Researcher: The target is an acyl dehydratase from Mycobacteriales: MSDASDRLWADDLSVGQIFEFGAHFVSEDELVDFARAWDPQDFHTDPDVAGRGPYGGLIASGLHTMSIYQKLNVTGVLNNWRVIAGKRLGDVEFLRPVRPGDTLTGSTVIDAIEFDDRDRALVTSSAELRNAEGKPVMRTVVEAYVHARPGRAHT
The starting nanobody is: EVQLVESGGGLVQPGGSLTLSCAASGFTVGGVNVAWYRQAPGKKRELVAGIVGDWRLIYADSVKGRFTISRDNAKNSVYLQMNSLRAEDTAVYYCAAVVFDPSLGRVVRYWGQGTLVTVSS

Predicted structure:
Amino acid sequence: MSDASDRLWADDLSVGQIFEFGAHFVSEDELVDFARAWDPQDFHTDPDVAGRGPYGGLIASGLHTMSIYQKLNVTGVLNNWRVIAGKRLGDVEFLRPVRPGDTLTGSTVIDAIEFDDRDRALVTSSAELRNAEGKPVMRTVVEAYVHARPGRAHT
Amino acid sequence: EVQLVESGGGLVQPGGSLTLSCAASGFTVGGVNVAWYRQAPGKKRELVAGIVGDWRLIYADSVKGRFTISRDNAKNSVYLQMNSLRAEDTAVYYCAAVVFDPSLGRVVRYWGQGTLVTVSS
Repeated sequence: MSDASDRLWADDLSVGQIFEFGAHFVSEDELVDFARAWDPQDFHTDPDVAGRGPYGGLIASGLHTMSIYQKLNVTGVLNNWRVIAGKRLGDVEFLRPVRPGDTLTGSTVIDAIEFDDRDRALVTSSAELRNAEGKPVMRTVVEAYVHARPGRAHT
Repeated sequence: EVQLVESGGGLVQPGGSLTLSCAASGFTVGGVNVAWYRQAPGKKRELVAGIVGDWRLIYADSVKGRFTISRDNAKNSVYLQMNSLRAEDTAVYYCAAVVFDPSLGRVVRYWGQGTLVTVSS
């Protein structure tokens, strides 16, 4: 939907600005399929083993949770920015298990915007992913380069 | 039905204080993004202060150190304590919440009707 002419420049962003994600429903099939491919631990792939384990049932791989975050961030936020490239996905904390049937949403907040002399800015954002009850499941800090308006005076 | 009802606005002298209240119904404020915005005549609505989930407090630079946002889960209410008020703080103040609606399967932003704060000597 969004084309390049409608996307935000770094100049249009502000420190403290809050962006809201949409929602993602986590089915058991997607959870198990992801884990079988990328993180095939028993408590991510086998309901019977997981049910007998310390989690009392299946939980999503942390990598699956990170992938859901990226989908929500792209579809709700980054597709509306003139993103050049990601620089860092860091400080990832897994705070609560994600289970089949959960719906995840979240927010990102701009922490810093650092313009450089190449008509771009390094944008630092903090994000929190939450379940439908509003409880945090993951946090992270992300750095990305975003285009600045052409001809901007260097700061 | 989701509703947000602001109260506490009024006329105050520069340097004075006011407390704005926002009573929420139709959802629980805990874990929800809640915020105060303001709109002065001829200006765009701007974020004043926000609580992001149970995680972060955000303040506009123009109000840092003077305003405090808070939430009382037992009363299902959001507050804005405004101290050291200036003429530039004159605006209609709006409470907002961003709520996941499970019946719609999506996130919705709700607004209150607003409460006027006038700072005048």

Modeller: Every structure and binding outcome here is a prediction, with no measurement behind it.

Researcher: Could Val52Arg, in the binder's CDR2, boost binding?

Modeller: No, predicted binding falls sharply. Val52 rests against target Ile18, whereas the arginine variant has no reliable placement. A long, charged side chain probably fits poorly on this hydrophobic spot. The starting design remains the incumbent.

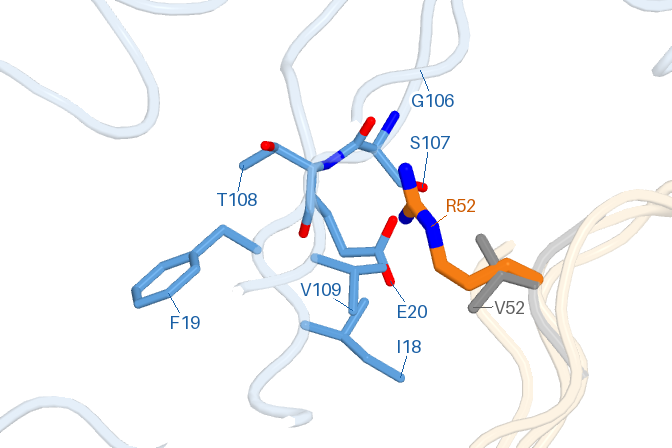
Val52Arg is overlaid on the earlier pose, with the old side chain gray, the new one orange, and target residues including Ile18 and Val109 blue. Here and below, any dashes link polar atoms that lie close in one sampled model; the discussion ignores those that don't recur across predictions.

Researcher: How would you describe the impact of Asn33Tyr in CDR1 with Gly105Arg in CDR3?

Modeller: Strongly negative, by prediction. Asn33 hydrogen-bonds to target Glu20, Ser107 and Arg130, while Gly105 only grazes target Ala23. The variant finds no convincing fit. A ring may crowd the polar site, but either swap could be responsible.

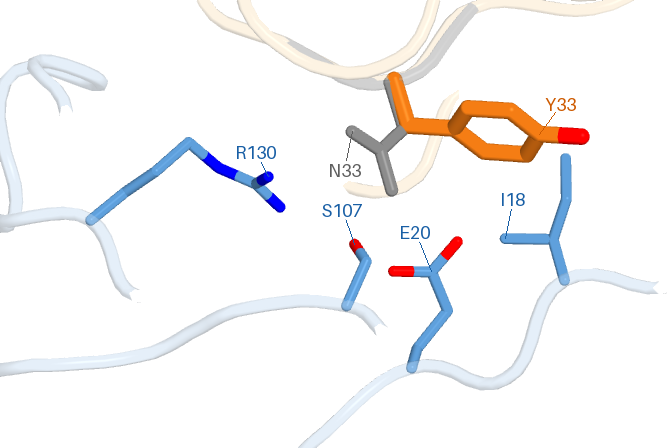
Asn33Tyr is overlaid on the earlier pose beside target Glu20, Ser107 and Arg130.

Researcher: Where does Asn33Phe with CDR3's Phe100Trp stand against the incumbent?

Modeller: Far behind in predicted binding. Phe100 lies against target Ala23 and Thr103, and the variant's contacts are uncertain. Phenylalanine cannot reproduce Asn33's hydrogen bonds, and tryptophan may be too bulky at 100.

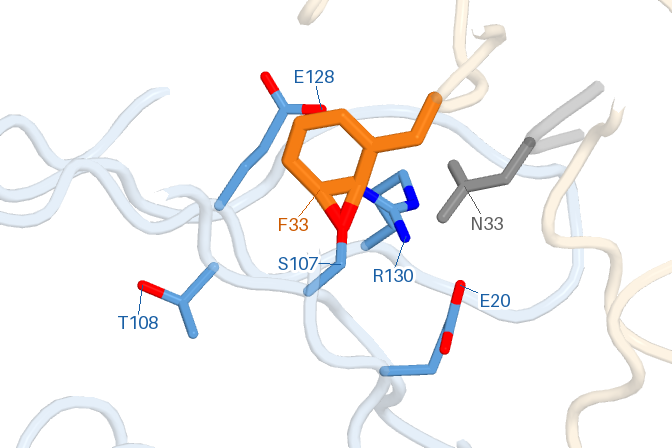
Asn33Phe is shown with target Glu20, Ser107 and Arg130.

Researcher: In what direction, if any, would Gly31Pro in CDR1 and Leu104Pro in CDR3 move binding?

Modeller: Downward, as modelled. Gly31 brushes target Arg130 and Gly134, and Leu104 has no lasting contact. The variant cannot be placed reliably. Proline restricts the backbone, so either loop might lose a useful shape.

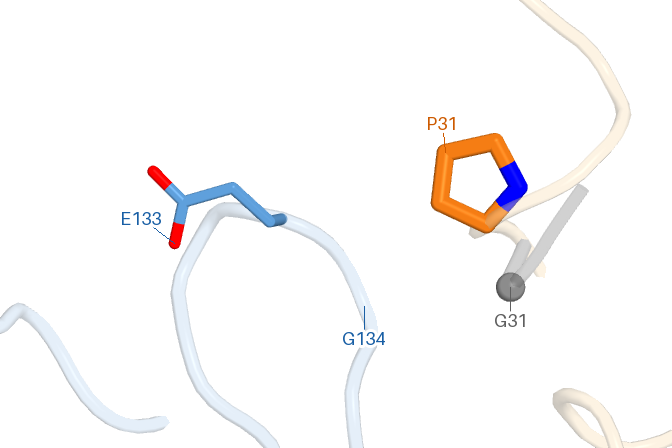
Gly31Pro is shown with target Glu133 and Gly134.

Researcher: Do Arg56Lys and Leu57Ile, both in CDR2, improve affinity?

Modeller: Yes, predicted affinity improves, and both enter the incumbent. Arg56 forms a salt bridge with target Asp111, while Lys56 instead leans on target Val109. Neither residue at 57 holds a steady contact. These contacts do not readily explain the gain, and neither swap can be credited alone.

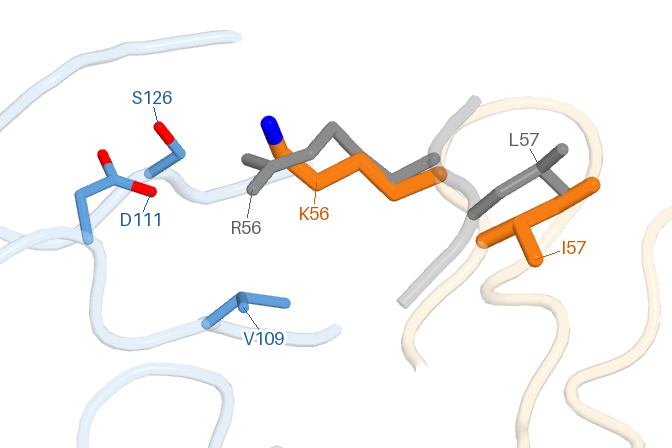
Arg56Lys and Leu57Ile are shown with target Val109, Asp111 and Ser126.

Researcher: Could Asn33Arg with CDR2's Ile58Asp boost binding?

Modeller: No, expected binding is much weaker. The incumbent has Asn33's hydrogen bonds and Ile58 against target Gly16, Ile18 and Val109; the variant has no dependable binding arrangement. Arginine may be repelled by target Arg130, and aspartate would put charge on a nonpolar patch.

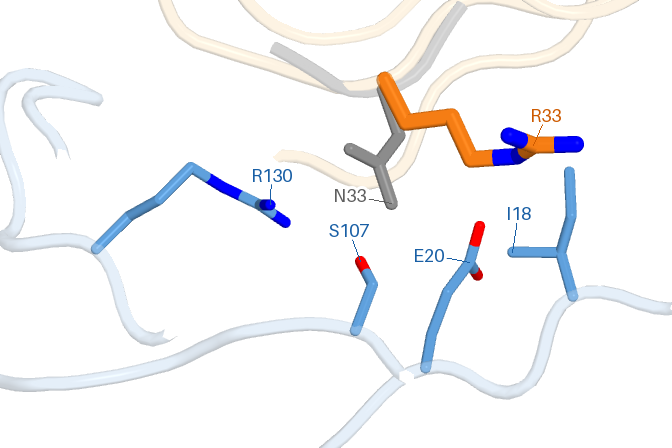
Asn33Arg is overlaid on the earlier pose beside target Glu20, Ser107 and Arg130.

Researcher: What is the impact of CDR2's Gly53Pro with Phe100Leu?

Modeller: Strongly negative in the predictions. Gly53 skims target Glu128 and Arg130, and Phe100 covers target Ala23, Thr103 and Ala132. Where the variant sits is unclear. Proline might distort CDR2, or leucine might cover too little surface.

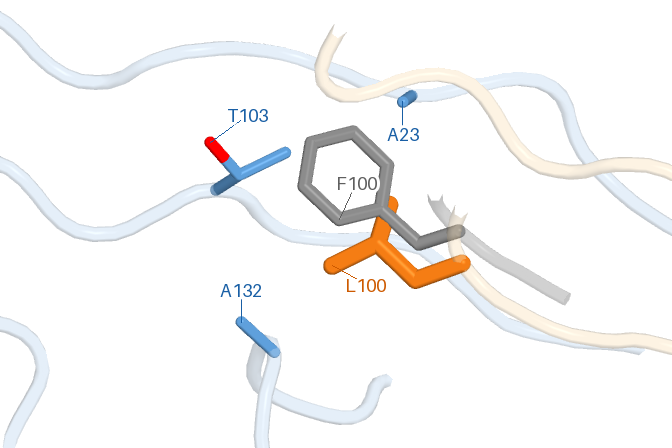
Phe100Leu is shown with target Ala23, Thr103 and Ala132.

Researcher: Where does Asn33Asp alone stand against the incumbent?

Modeller: Ahead in predicted binding, so it is kept. Asp33 retains the hydrogen bond to target Ser107 and forms a salt bridge with target Arg130. The hydrogen bond to target Glu20 gives way to a close approach of like charges, and binder Lys56 loses its packing against target Val109. The salt bridge plausibly outweighs these costs, with little change in side-chain size.

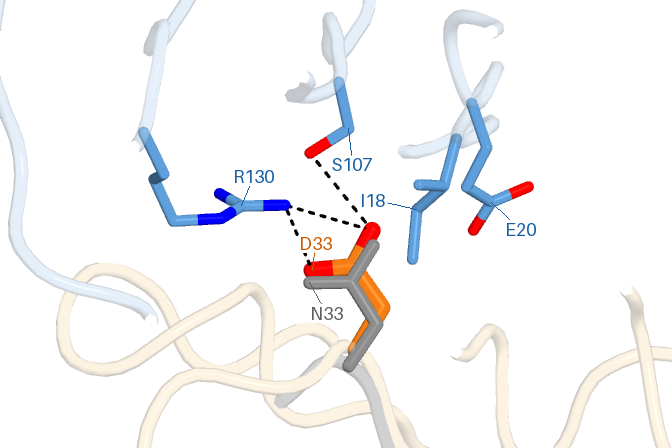
Asn33Asp is shown with target Glu20, Ser107 and Arg130.

Researcher: Which way, if any, would Ile58Val with CDR3's Arg106Glu move binding?

Modeller: Upward, by prediction, and both carry forward. In the incumbent, Ile58 touches target Gly16 and Val109; the smaller valine touches Gly16 and Ile18. Neither residue at 106 contacts the target consistently. Better fit or altered overall charge could contribute, but this trial cannot separate them.

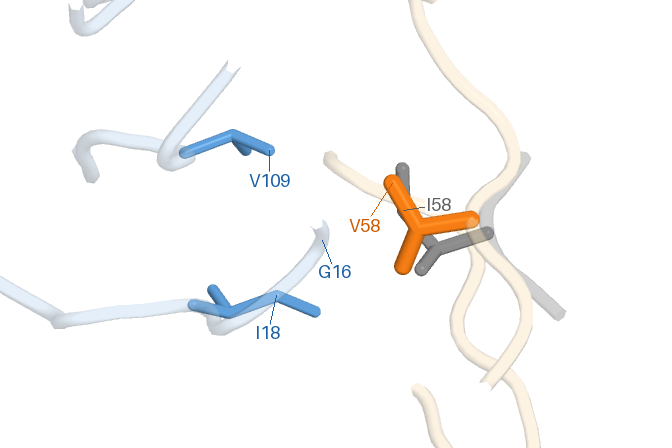
Ile58Val is shown with target Gly16, Ile18 and Val109.

Researcher: Do Gly30Ser in CDR1 and Val98Ala in CDR3 improve affinity?

Modeller: No, predicted affinity is about steady, so the incumbent stays. Position 30 has no stable contact either way, and alanine at 98 meets target Glu20 as valine does. Binder Lys56 gains a salt bridge to target Asp111, while binder Val107 loses contact with target Gly22, changes that may offset each other.

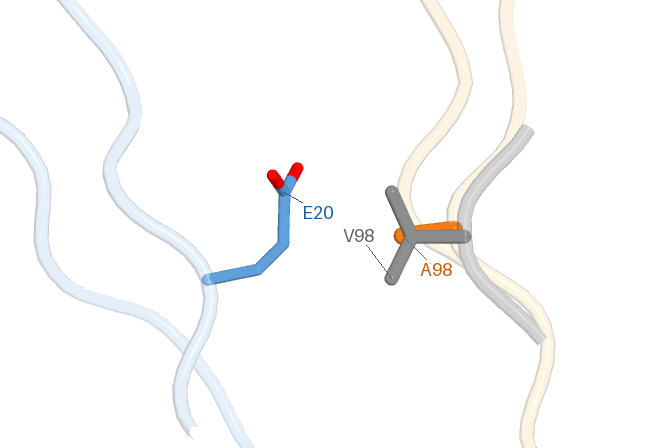
Val98Ala is shown with target Glu20.

Researcher: Could Val58Trp with CDR3's Arg109Phe boost binding?

Modeller: No, computed binding drops steeply. Val58 fits against target Gly16 and Ile18, and binder Arg109 forms a salt bridge with target Glu20. No trustworthy pose emerges for the variant. Tryptophan may overfill the patch, and phenylalanine cannot make that bridge, but their shares are unknown.

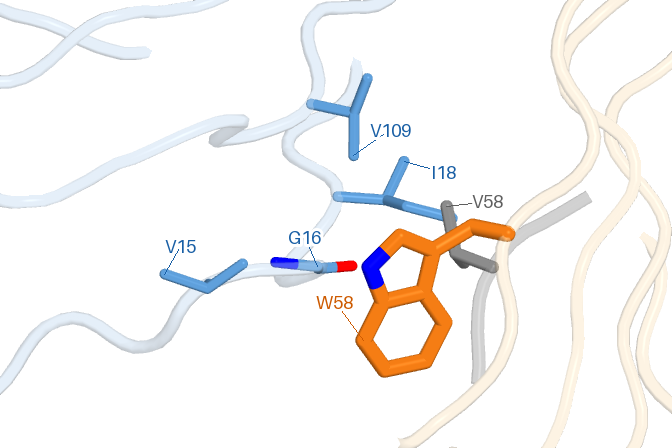
Val58Trp is shown with target Gly16, Ile18 and Val109.

Researcher: How would you describe the impact of Val98Ala with Arg109Ser?

Modeller: Positive for predicted binding, and both join the incumbent. Ala98 still touches target Glu20, while Ser109 gives up the salt bridge to it and has no steady contact. Binder Asp33 now packs against Glu20, and binder Lys56 bridges to target Asp111. Smaller side chains may let the interface settle differently. Val98Ala brings no gain alongside Gly30Ser, which points to Arg109Ser or the combination without isolating either.

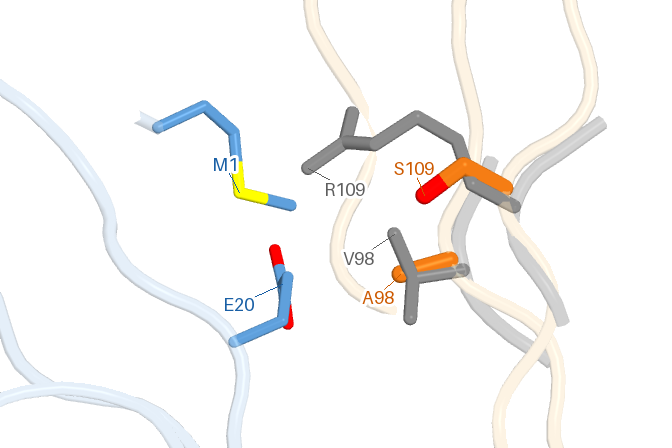
Val98Ala and Arg109Ser are shown with target Met1 and Glu20.

Researcher: Where does Asp33Asn with Val58Ile stand against the incumbent?

Modeller: Far behind, as modelled. Asn33 hydrogen-bonds to target Glu20, Ser107 and Arg130, and Ile58 adds target Val109 to valine's contacts. However, the salt bridges from binder Asp33 to target Arg130 and binder Lys56 to target Asp111 both disappear. That loss may outweigh the added contacts.

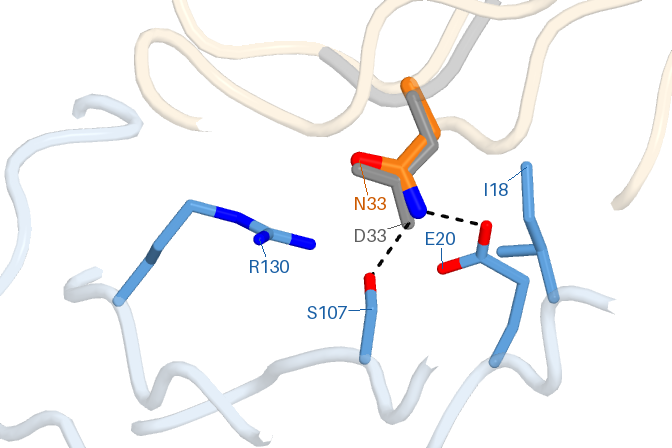
Asp33Asn is shown with target Glu20, Ser107 and Arg130.

Researcher: In what direction, if any, would Gly53Trp and Trp55Glu in CDR2 move binding?

Modeller: Sharply downward in the predictions. Trp55 lies across target Ser126, Ala127, Glu128 and Arg139, whereas Glu55 makes no lasting contact. Unlike the glycine, Trp53 covers target Ser126 to Glu128 and hydrogen-bonds to target Ser107. Binder Leu47 reaches target Gly16, and binder Lys56 trades its salt bridge for packing against target Val109. The relocated ring apparently cannot compensate for what is lost.

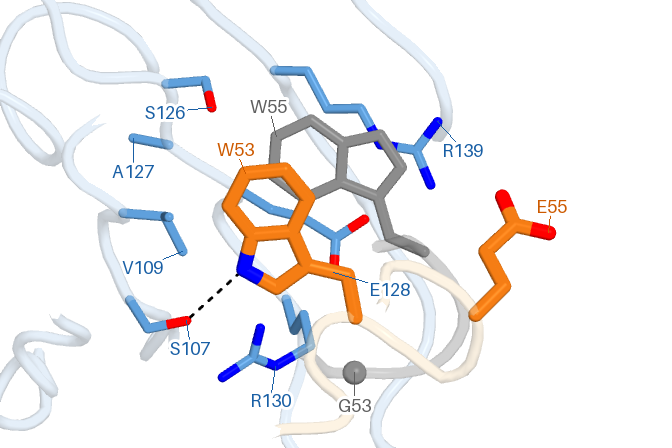
Gly53Trp and Trp55Glu are shown with target Ser107, Ser126, Ala127, Glu128 and Arg139.

Researcher: Do Asp33Asn and Lys56Arg improve affinity?

Modeller: No, predicted affinity drops greatly, and the incumbent stays. Arg56 keeps the bridge to target Asp111 and touches target Val109, which binder Val52 no longer reaches. Asn33 again has hydrogen bonds but no salt bridge to target Arg130. That loss is a plausible cause, given the result for Asn33Asp alone, though Lys56Arg may contribute.

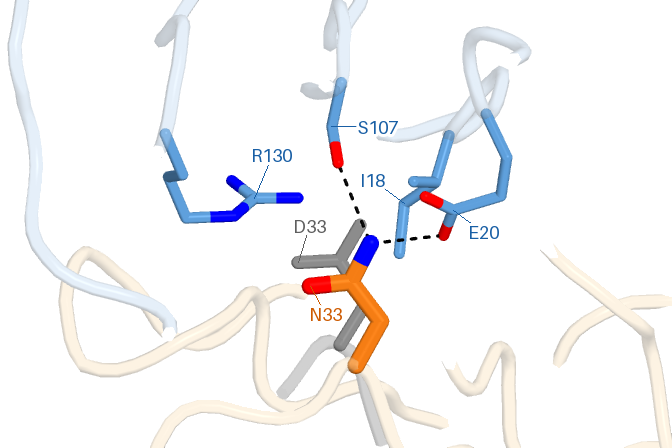
Asp33Asn is shown with target Ile18, Glu20, Ser107 and Arg130.

Researcher: Which design is best overall?

Modeller: The incumbent carrying Asn33Asp, Arg56Lys, Leu57Ile, Ile58Val, Val98Ala, Arg106Glu and Arg109Ser. It has a confidently modelled interface and far better predicted binding than the start. Its sequence is: EVQLVESGGGLVQPGGSLTLSCAASGFTVGGVDVAWYRQAPGKKRELVAGIVGDWKIVYADSVKGRFTISRDNAKNSVYLQMNSLRAEDTAVYYCAAAVFDPSLGEVVSYWGQGTLVTVSS

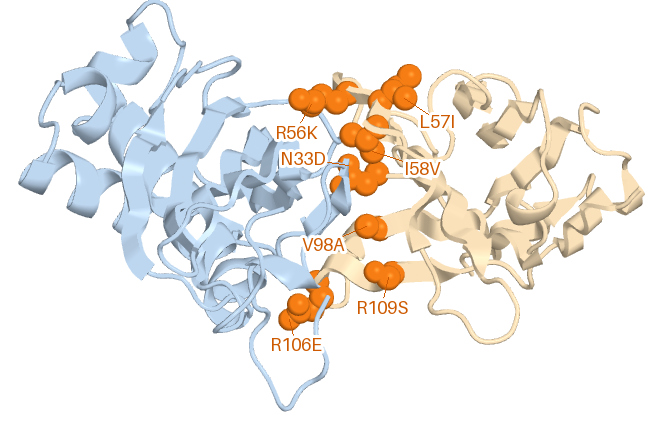
The final complex shows the target in pale blue, the binder in pale orange, and side chains differing from the start as orange spheres.

Researcher: What does this target want from a binder?

Modeller: The predictions favor a compact, negatively charged side chain at binder position 33, where aspartate engages target Ser107 and Arg130 despite nearby Glu20. This is the only gain traced to a single swap.

Around it, they favor modest hydrophobic residues at binder positions 52 and 58 against target Ile18. The best design also has aromatic rings, with Trp55 over the target's Ser126 to Glu128 strand and Phe100 by target Ala23 and Thr103. Binder Lys56 pairs with target Asp111, binder Val107 touches target Thr105, and binder positions 98 and 109 are small, though none of these is tested alone.

The predictions disfavor arginine at binder position 52. With less certainty, because the swaps come in pairs, they also disfavor bulky residues at 33, aspartate or tryptophan at 58, replacing Trp55 or Phe100, and prolines at 31, 53 or 104.